# Substitutions in a nanobody against YqeC

The target is the bacterial 6-phosphogluconate dehydrogenase YqeC.

Target sequence: MQLGMIGLGRMGANMVRRLIKQGHRSVVFDSSSKAVEELVREKAEGSTSLEDLVAKLEKPRAVWLMVPAAEQKDRSVAAHAG

Starting nanobody, numbered sequentially along its chain: EVQLVESGGGLVQPGGSLRLSCTTSTSISSFFAMGWYRQAPGKQRELVASIFSGGQTLYADSMKGRFTISRDNARNTVFLEMNNLTTEDTAVYYCNAHWLSSYEPYRTYWGQGTQVTVSS

Backbone model:
């Protein structure tokens, strides 16, 4: 299974690590290139933009948003086109 | 057809503030993401901020909390509040929308752009 991950704070990064440990693939993006590079060293596939992330997703595309709103964390839902 | 119309650009002094608006012909909640990019003369277009369908926001590191993206779903409008502007913020600002589906071709939509000029 492949999952796109947007947002690589503590929760997003830990979810990616868990997916990789379970043998899944993850394409990752964050506005911090350092956060992306960290997970690439841990076997995630990095991306440089939303467009680059989508280009690396196999169909059916599945994307998770782990980017907090100002007062909310972990309110992410799987975002994918219907 | 999806149309994005930016407004609110103009001339502003350093230290000033400006609010950009982007109105779309389609419900903004139907897009995976909407956002703002900017392009200064001779430079590549760069991300400023994105807002996702669930209301989550993502900012380029260079904006350093000076910019705020928000939306009004009832008015099909996305905003960019820009504060403490400097001459380095002078650029054409583009509204952008991303339509993402499990199987269909990925689609992006762009507005015509609105000029922001910070004069020193």
């Amino acid at each position: 299974m492949q999952l796109g991950m947007i947002g690589l704070g503590r929760m997003g990064a830990n979810m990616v690590r868990r997916l990789i440990k379970q043998g899944h693939r993850s394409v990752v993006f964050d506005s911090s290139s350092k956060a992306v590079e960290e997970l690439v060293r841990e076997k995630a596939e990095g991306s440089t933009s939303l467009e680059d992330l989508v280009a690396k997703l196999e169909k059916p595309r599945a994307v998770w948003l782990m980017v907090p709103a100002a007062e909310q964390k972990d309110r992410s839902v799987a975002a994918h086109a219907g | 057809e999806v149309q994005l119309v930016e407004s609110g650009g103009g001339l502003v002094q350093p230290g000033g503030s400006l609010r950009l608006s982007c109105t779309t012909s389609t419900s903004i909640s139907s897009f995976f993401a909407m956002g703002w990019y900017r392009q200064a003369p001779g430079k590549q277009r760069e991300l400023v901020a994105s807002i996702f369908s669930g209301g989550q926001t993502l900012y380029a590191d260079s904006m350093k909390g000076r910019f705020t993206i928000s939306r009004d779903n009832a008015r099909n409008t996305v905003f960019l509040e820009m504060n403490n502007l400097t001459t380095e913020d002078t650029a054409v600002y583009y509204c952008n929308a991303h339509w993402l589906s499990s199987y269909e071709p990925y689609r992006t939509y762009w507005g015509q752009g609105t000029q922001v000029t910070v004069s020193s």

All structures and binding effects described here are computed, not measured.

## His98Leu+Leu100Phe

Is His98Leu+Leu100Phe worth keeping in the binder? Yes, predicted binding improves greatly, and this design becomes the running best.

In the binder's CDR3 loop, Leu98 rests against target Leu50 and Glu51, as histidine did. Phe100 keeps leucine's contacts with target Val54 and Arg61 and also reaches Val63. Nearby, binder Tyr106 gains target Ala55, and binder Thr108 gains target Glu51. Fuller hydrophobic packing probably helps, though neither substitution can be credited alone.

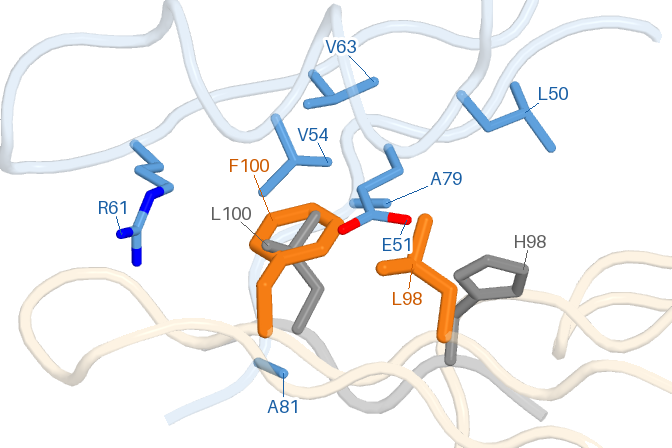
Leu100Phe and His98Leu near target Leu50, Val54 and Val63, with old side chains gray, new ones orange and target residues blue. The close-ups each come from a single predicted structure, whose polar contacts are dashed; some don't hold up in repeat predictions, and the text doesn't count them.

## Ser102Pro+Tyr106His+Thr108Ser

Is Ser102Pro+Tyr106His+Thr108Ser better, worse or a tie? Better, by prediction, so it becomes the running best.

Binder His106 and Ser108 retain their predecessors' packing, and each adds a hydrogen bond to target Glu51. Pro102 keeps the backbone pairing with target Arg61 and adds another hydrogen bond to it, but leaves target Pro60. The pose shifts, and binder Tyr103 loses its backbone bond to target Lys59. The new polar partners for Glu51 plausibly outweigh these losses.

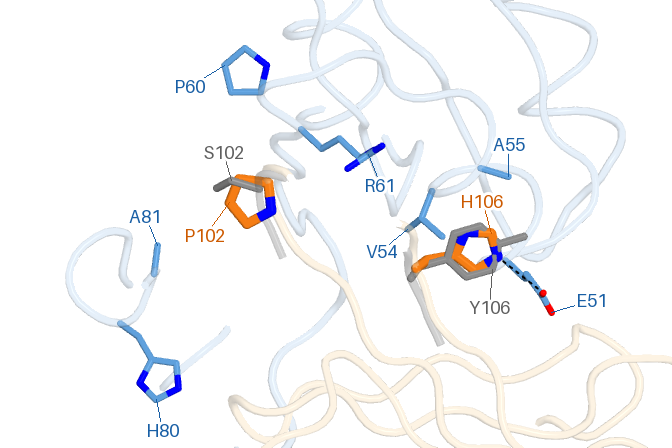
Tyr106His and Ser102Pro with target Glu51, Pro60 and Arg61.

## Leu98Lys+Ser101Asp+Pro102Asp

Does the nanobody bind better or worse after Leu98Lys+Ser101Asp+Pro102Asp? Far worse, the prediction says, so the running best stands.

Binder Leu98 normally lies against target Leu50, Glu51 and Val54, while the backbones of binder Ser101 and Pro102 bond to target Arg61. The new design cannot be placed reliably, leaving its contacts unknown. A charged lysine beside hydrophobic residues is one possible cost.

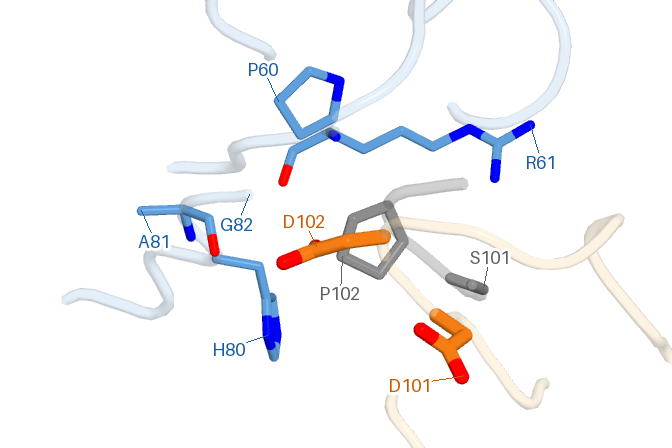
Pro102Asp and Ser101Asp with target Pro60 and Arg61.

## Phe52Lys+Phe100Tyr

Is a colleague right that Phe52Lys+Phe100Tyr binds more poorly than the running best? Yes, predicted binding is much weaker, and the design is dropped.

In the running best, binder Phe52 covers target Ile6, Leu50 and Leu65, and binder Phe100 meets target Val54, Arg61 and Val63. No trustworthy pose emerges after the change, but burying a charge or a hydroxyl in these largely oily patches may be costly.

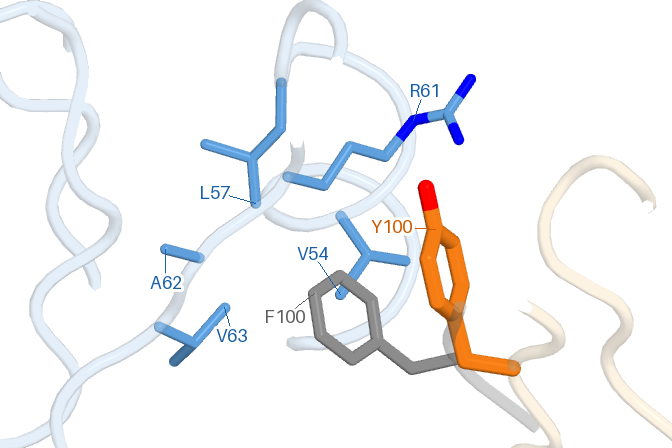
Phe100Tyr, laid onto the earlier design's pose, with target Val54, Arg61 and Val63.

## Phe100Leu+Pro102Tyr+Tyr103Asp

Is binding better after Phe100Leu+Pro102Tyr+Tyr103Asp, or not? It is predicted to be worse, so nothing carries forward.

Binder Leu100 keeps target Val54 but trades Arg61 and Val63 for Leu57. Tyr102 gains target Pro60 while losing proline's extra bond to Arg61. Asp103 replaces packing against target Lys59 and Pro60 with a backbone bond to Lys59. Binder His106 also leaves target Glu51, suggesting a looser CDR3 overall.

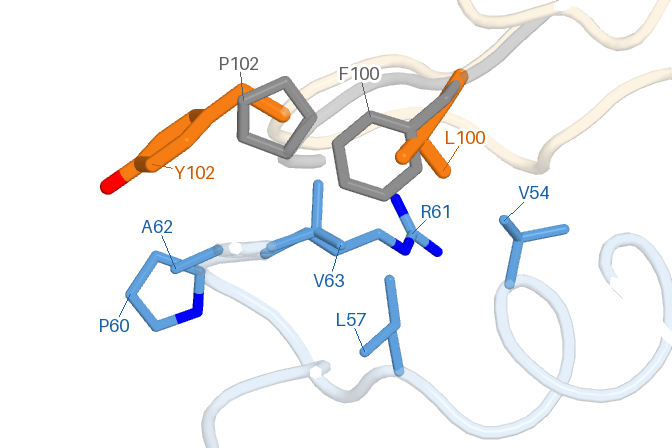
Phe100Leu and Pro102Tyr with target Val54, Leu57, Pro60 and Arg61.

## Phe32Leu+Ala33Pro+Tyr103Met

Would Phe32Leu+Ala33Pro+Tyr103Met be worth adopting? No, modelled binding declines sharply.

Binder Phe32 sits against target Ile6, Val63 and Leu65, whereas leucine only grazes Ala79. Pro33 settles onto target Leu50, and Met103 keeps tyrosine's packing while adding a backbone bond to target Lys59. Binder Pro102 loses its extra bond to target Arg61. The lost hydrophobic cover may matter when little replaces it.

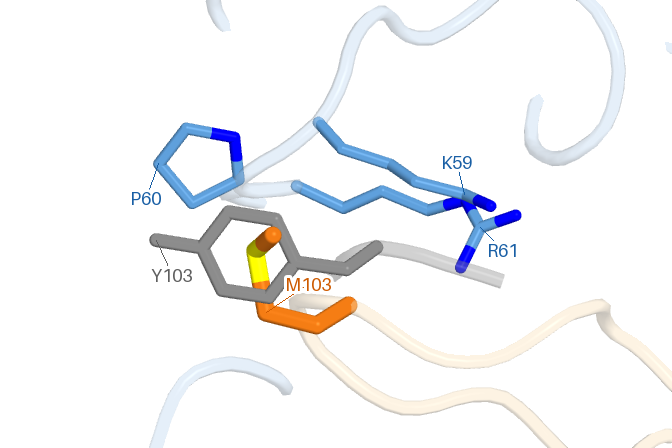
Tyr103Met with target Lys59, Pro60 and Arg61.

## Leu58Ser+Tyr103Leu

Does Leu58Ser+Tyr103Leu rate as better, worse or tied? Much worse in the prediction, and it is set aside.

Binder Leu58 lies against target Phe29 and Ser31, but the small, polar serine finds no lasting partner. Leu103 keeps target Pro60 and swaps packing against Lys59 for a backbone bond. As the pose moves, binder Pro102 loses a bond to target Arg61. Uncovering the aromatic Phe29 is a likely contributor.

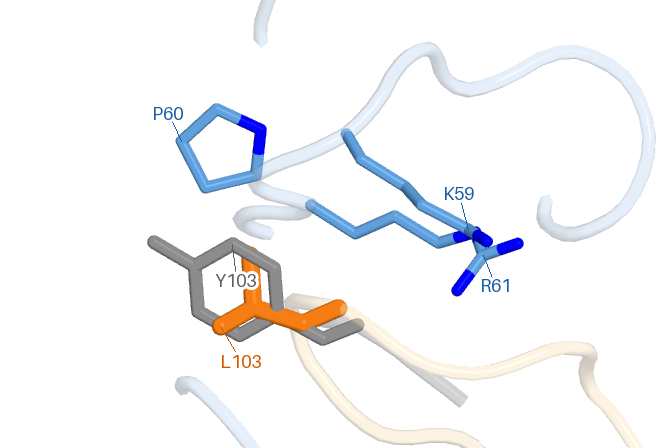
Tyr103Leu with target Lys59, Pro60 and Arg61.

## Thr57Ser+Leu98Arg+His106Met

Is binding stronger or weaker after Thr57Ser+Leu98Arg+His106Met? It is expected to be far weaker, and the running best stays.

Binder Arg98 forms a salt bridge with target Glu51 but gives up leucine's contact with Val54. Ser57, where threonine hardly touched, gains a backbone bond to target Pro68 and contact with Ala70. However, the pose shifts, and binder positions 106 and 108 both lose their hydrogen bonds to Glu51. The salt bridge apparently cannot repay these losses.

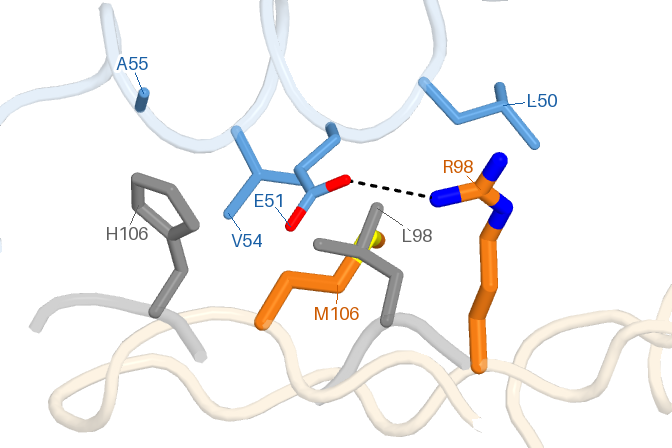
His106Met and Leu98Arg with target Leu50, Glu51 and Val54.

## Ala33Asn+Ser101Arg+Tyr103Asp

Is it true that Ala33Asn+Ser101Arg+Tyr103Asp binds less well than the running best? By prediction, yes, and it is not kept.

Binder Asn33 moves against target Leu50, and Arg101 preserves serine's backbone bond to target Arg61. Asp103 lacks tyrosine's packing against target Lys59 and Pro60, while binder Phe32 loses target Val63 and Leu65. Thinner packing in both places may explain the decline.

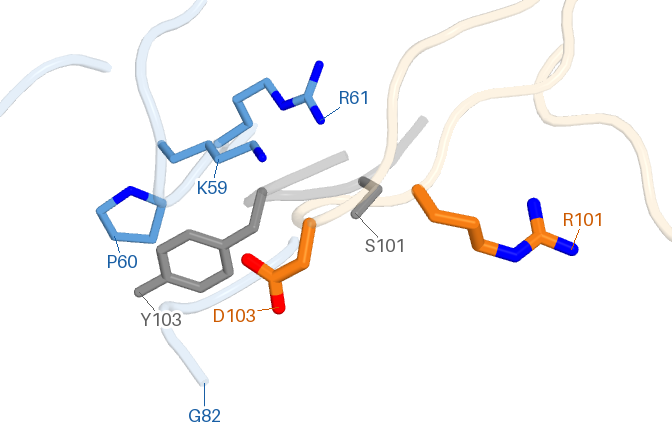
Tyr103Asp and Ser101Arg with target Lys59, Pro60 and Arg61.

## Ser101Tyr+His106Arg+Ser108Tyr

Does Ser101Tyr+His106Arg+Ser108Tyr improve binding, or not? No, computed binding is far worse, and the design is discarded.

Before the change, binder His106 and Ser108 hydrogen-bond to target Glu51, and the Ser101 backbone bonds to target Arg61. The replacements are all bulkier and might crowd these sites, but there is no dependable pose to confirm this.

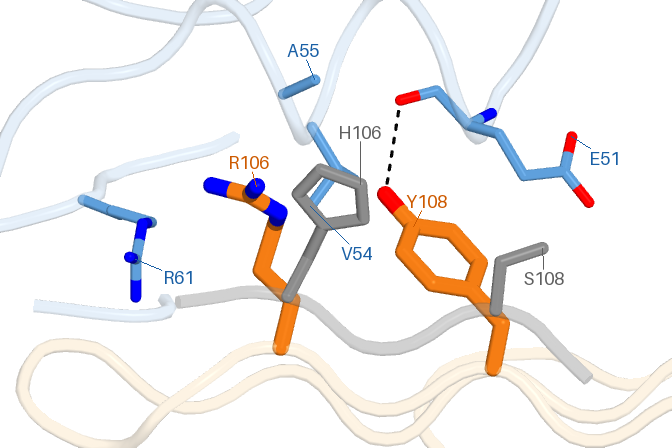
His106Arg and Ser108Tyr with target Glu51, Val54 and Ala55.

## Ser50Asp+Phe52His+Pro105Ile

Is Ser50Asp+Phe52His+Pro105Ile worth carrying forward? No, predicted binding falls steeply.

Binder Ser50 and Pro105 only brush target Leu50 and Arg61, respectively, whereas binder Phe52 sits on the target's hydrophobic patch. The new design's placement is uncertain. Aspartate and the smaller, more polar histidine probably suit that surface poorly.

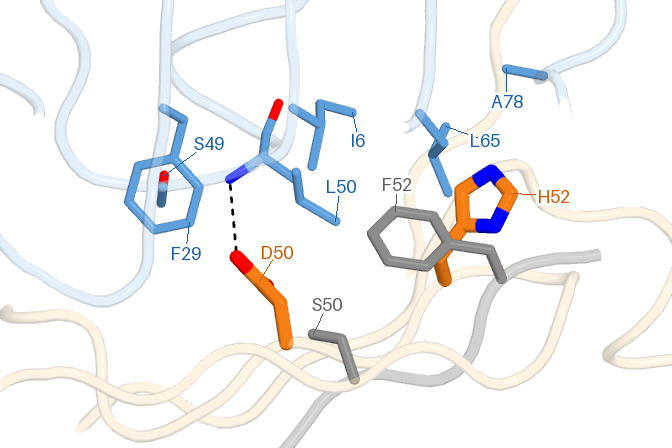
Phe52His and Ser50Asp with target Ile6, Leu50 and Leu65.

## Thr57Ser+Phe100Leu+Pro102Leu

Which describes Thr57Ser+Phe100Leu+Pro102Leu: better, worse or a tie? Worse, as modelled, so the running best is unchanged.

Binder position 57 remains marginal. In a shifted pose, Leu100 and Leu102 both reach target Ala81, but the former loses target Val63 and the latter loses proline's extra bond to target Arg61. Leucine at 100 again misses Val63, suggesting that phenylalanine's reach is useful.

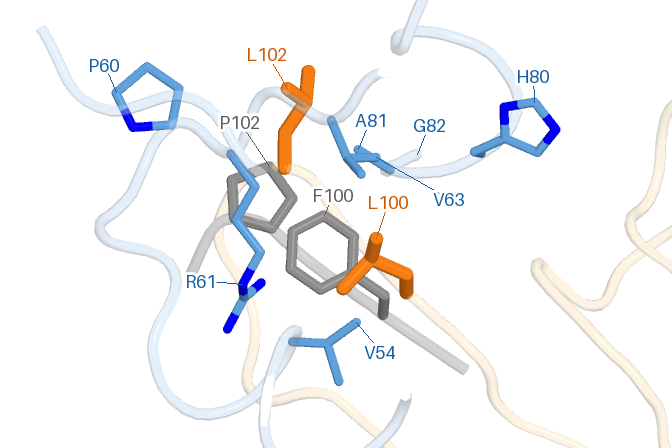
Phe100Leu and Pro102Leu with target Arg61, Val63 and Ala81.

## Phe52Trp+Gln56His+Glu104Asp

Would the nanobody bind better or worse with Phe52Trp+Gln56His+Glu104Asp? Far worse, according to the prediction, and the design is dropped.

Binder Gln56 normally touches target Val67, and the Glu104 backbone bonds to target Arg61. No reliable pose shows what replaces these contacts. Tryptophan may be too large for Phe52's place among target Ile6, Leu50 and Leu65, though the other substitutions could also be responsible.

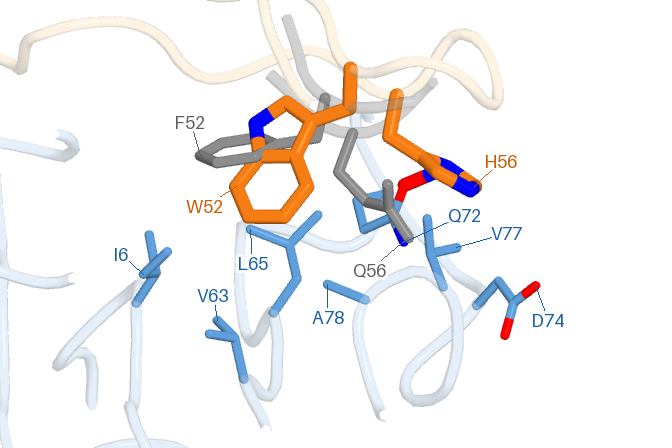
Gln56His and Phe52Trp with target Ile6, Val63 and Leu65.

## Gln56Met+Tyr103Trp+Glu104Trp

Does Gln56Met+Tyr103Trp+Glu104Trp weaken binding, as a colleague suspects? Yes, the predicted loss is large, and the running best stands.

The pose changes, with binder position 56 moving from target Val67 to Leu50. Neither tryptophan holds a stable contact, so Tyr103's packing and Glu104's bond to target Arg61 disappear. Binder Phe32 also loses target Leu65. Extra hydrophobic bulk seems unhelpful without a surface to receive it.

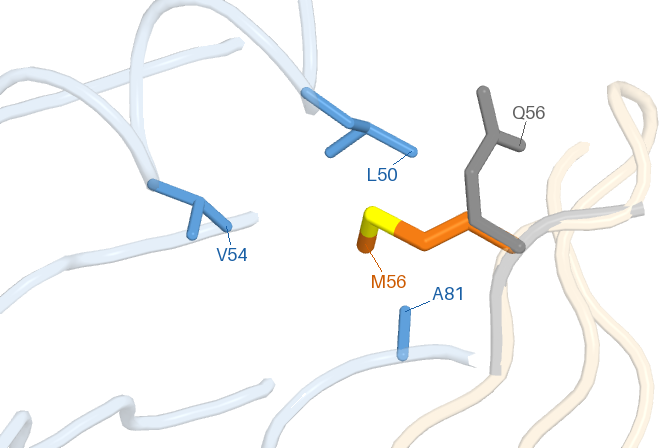
Gln56Met, with the old binder laid onto the new pose, near target Leu50, Val54 and Ala81.

## Gly55Ser+Thr57Ser+Tyr59Phe

Is binding better with Gly55Ser+Thr57Ser+Tyr59Phe, or not? It is computed to be worse, so none of these is kept.

Binder Ser55, like glycine, only skims the target near Ala70. Ser57 gains a backbone bond to target Pro68, and Phe59 retains tyrosine's backbone bond to target Ser31. These contacts do not explain the decline.

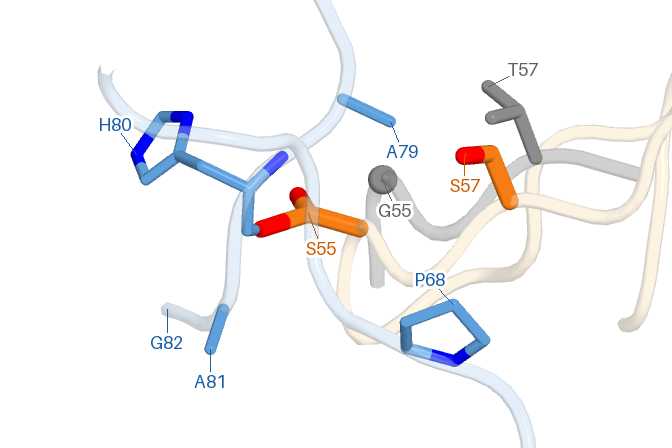
Thr57Ser and Gly55Ser with target Pro68 and Ala79.

## Phe32Val+Tyr59Glu

Would adopting Phe32Val+Tyr59Glu be worthwhile? Not especially; predicted binding barely changes, and the running best stays.

Binder Val32 gives up phenylalanine's contacts with target Ile6, Val63 and Leu65, while Glu59 keeps the backbone bond to target Ser31. The pose shifts and CDR3 loses some contacts, but binder Tyr37 now meets target Ser49 and bonds to the Leu50 backbone, and binder Leu47 reaches Ser31. These framework contacts may compensate.

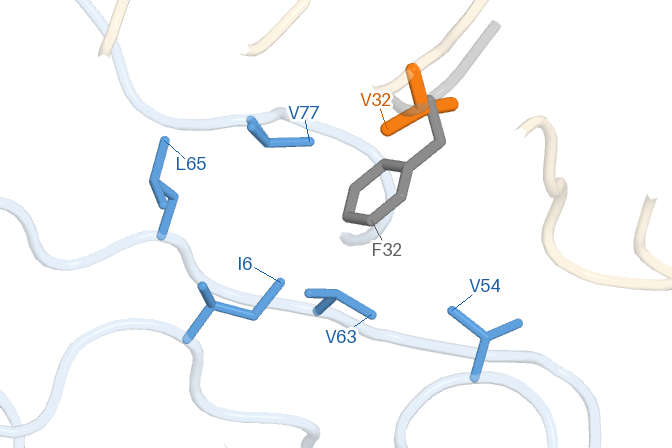
Phe32Val with target Ile6, Val63 and Leu65.

## Ser50Asp+Thr57Glu+Tyr59Arg

Does Ser50Asp+Thr57Glu+Tyr59Arg come out better, worse or level? Worse, by prediction, and it is set aside.

Binder Asp50 presses closer to target Leu50, Glu57 stays peripheral, and Arg59 keeps the backbone bond to target Ser31. Despite gains elsewhere, binder Phe32 loses target Val63 and Leu65, and binder His106 loses its bond to target Glu51. Those losses, or a charge beside Leu50, may be responsible.

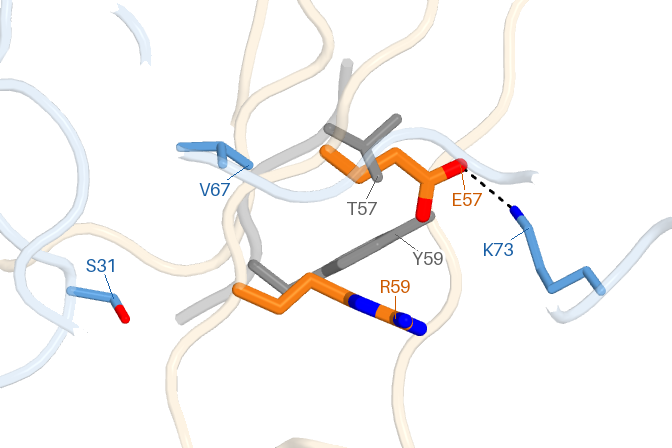
Thr57Glu and Tyr59Arg with target Ser31, Val67 and Lys73.

## Ala33Ile+Tyr103Trp

Does the nanobody bind better or worse after Ala33Ile+Tyr103Trp? Worse, in the prediction, so the pair is not adopted.

Binder Ile33 contacts target Leu50 more fully than alanine. Trp103 retains packing against target Lys59 and Pro60 and adds a backbone bond to Lys59. Yet the pose moves and binder Pro102 loses a bond to target Arg61, so the larger side chains may disturb the fit.

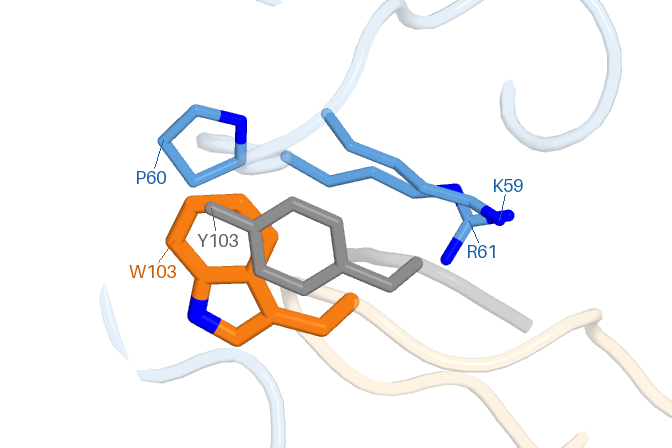
Tyr103Trp with target Lys59, Pro60 and Arg61.

## His98Leu+Leu100Phe+Ser102Pro+Tyr106His+Thr108Ser

The best design overall carries these five CDR3 substitutions. It is predicted to bind far better than the start, with moderate confidence in its modelled interface.

Final sequence: EVQLVESGGGLVQPGGSLRLSCTTSTSISSFFAMGWYRQAPGKQRELVASIFSGGQTLYADSMKGRFTISRDNARNTVFLEMNNLTTEDTAVYYCNALWFSPYEPHRSYWGQGTQVTVSS

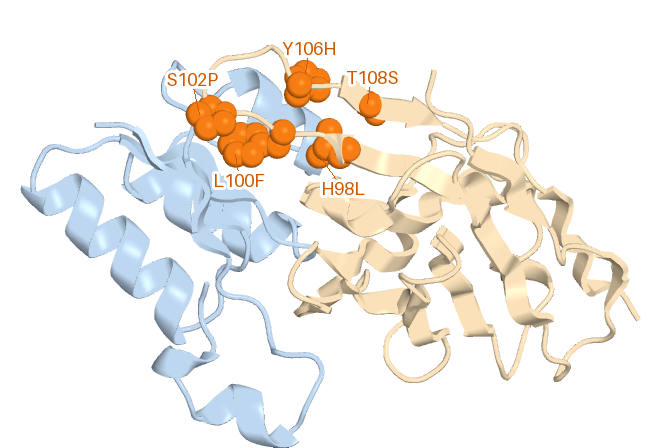
The whole final complex, with the target pale blue, the binder pale orange and side chains that differ from the start as orange spheres.

## What this target wants from a binder

The predictions favor hydrophobic cover over target Ile6, Phe29, Leu50, Val54, Val63 and Leu65, supplied by binder Phe52, Leu58, Leu98 and Phe100. Binder Phe32 contributes too, although a design with valine there ties in a shifted pose.

They also favor compact hydrogen-bonding side chains, binder His106 and Ser108, around target Glu51. The backbones of binder Ser101, Pro102 and Glu104 hold target Arg61, while binder Tyr103 rests against target Lys59 and Pro60.

Because substitutions come in groups, individual blame remains an inference. Still, the predictions argue against charge at binder position 98, replacing Phe52, shrinking Leu58 or Phe100, enlarging Ala33, and adding contacts at the expense of the hydrogen bonds to target Glu51 and Arg61.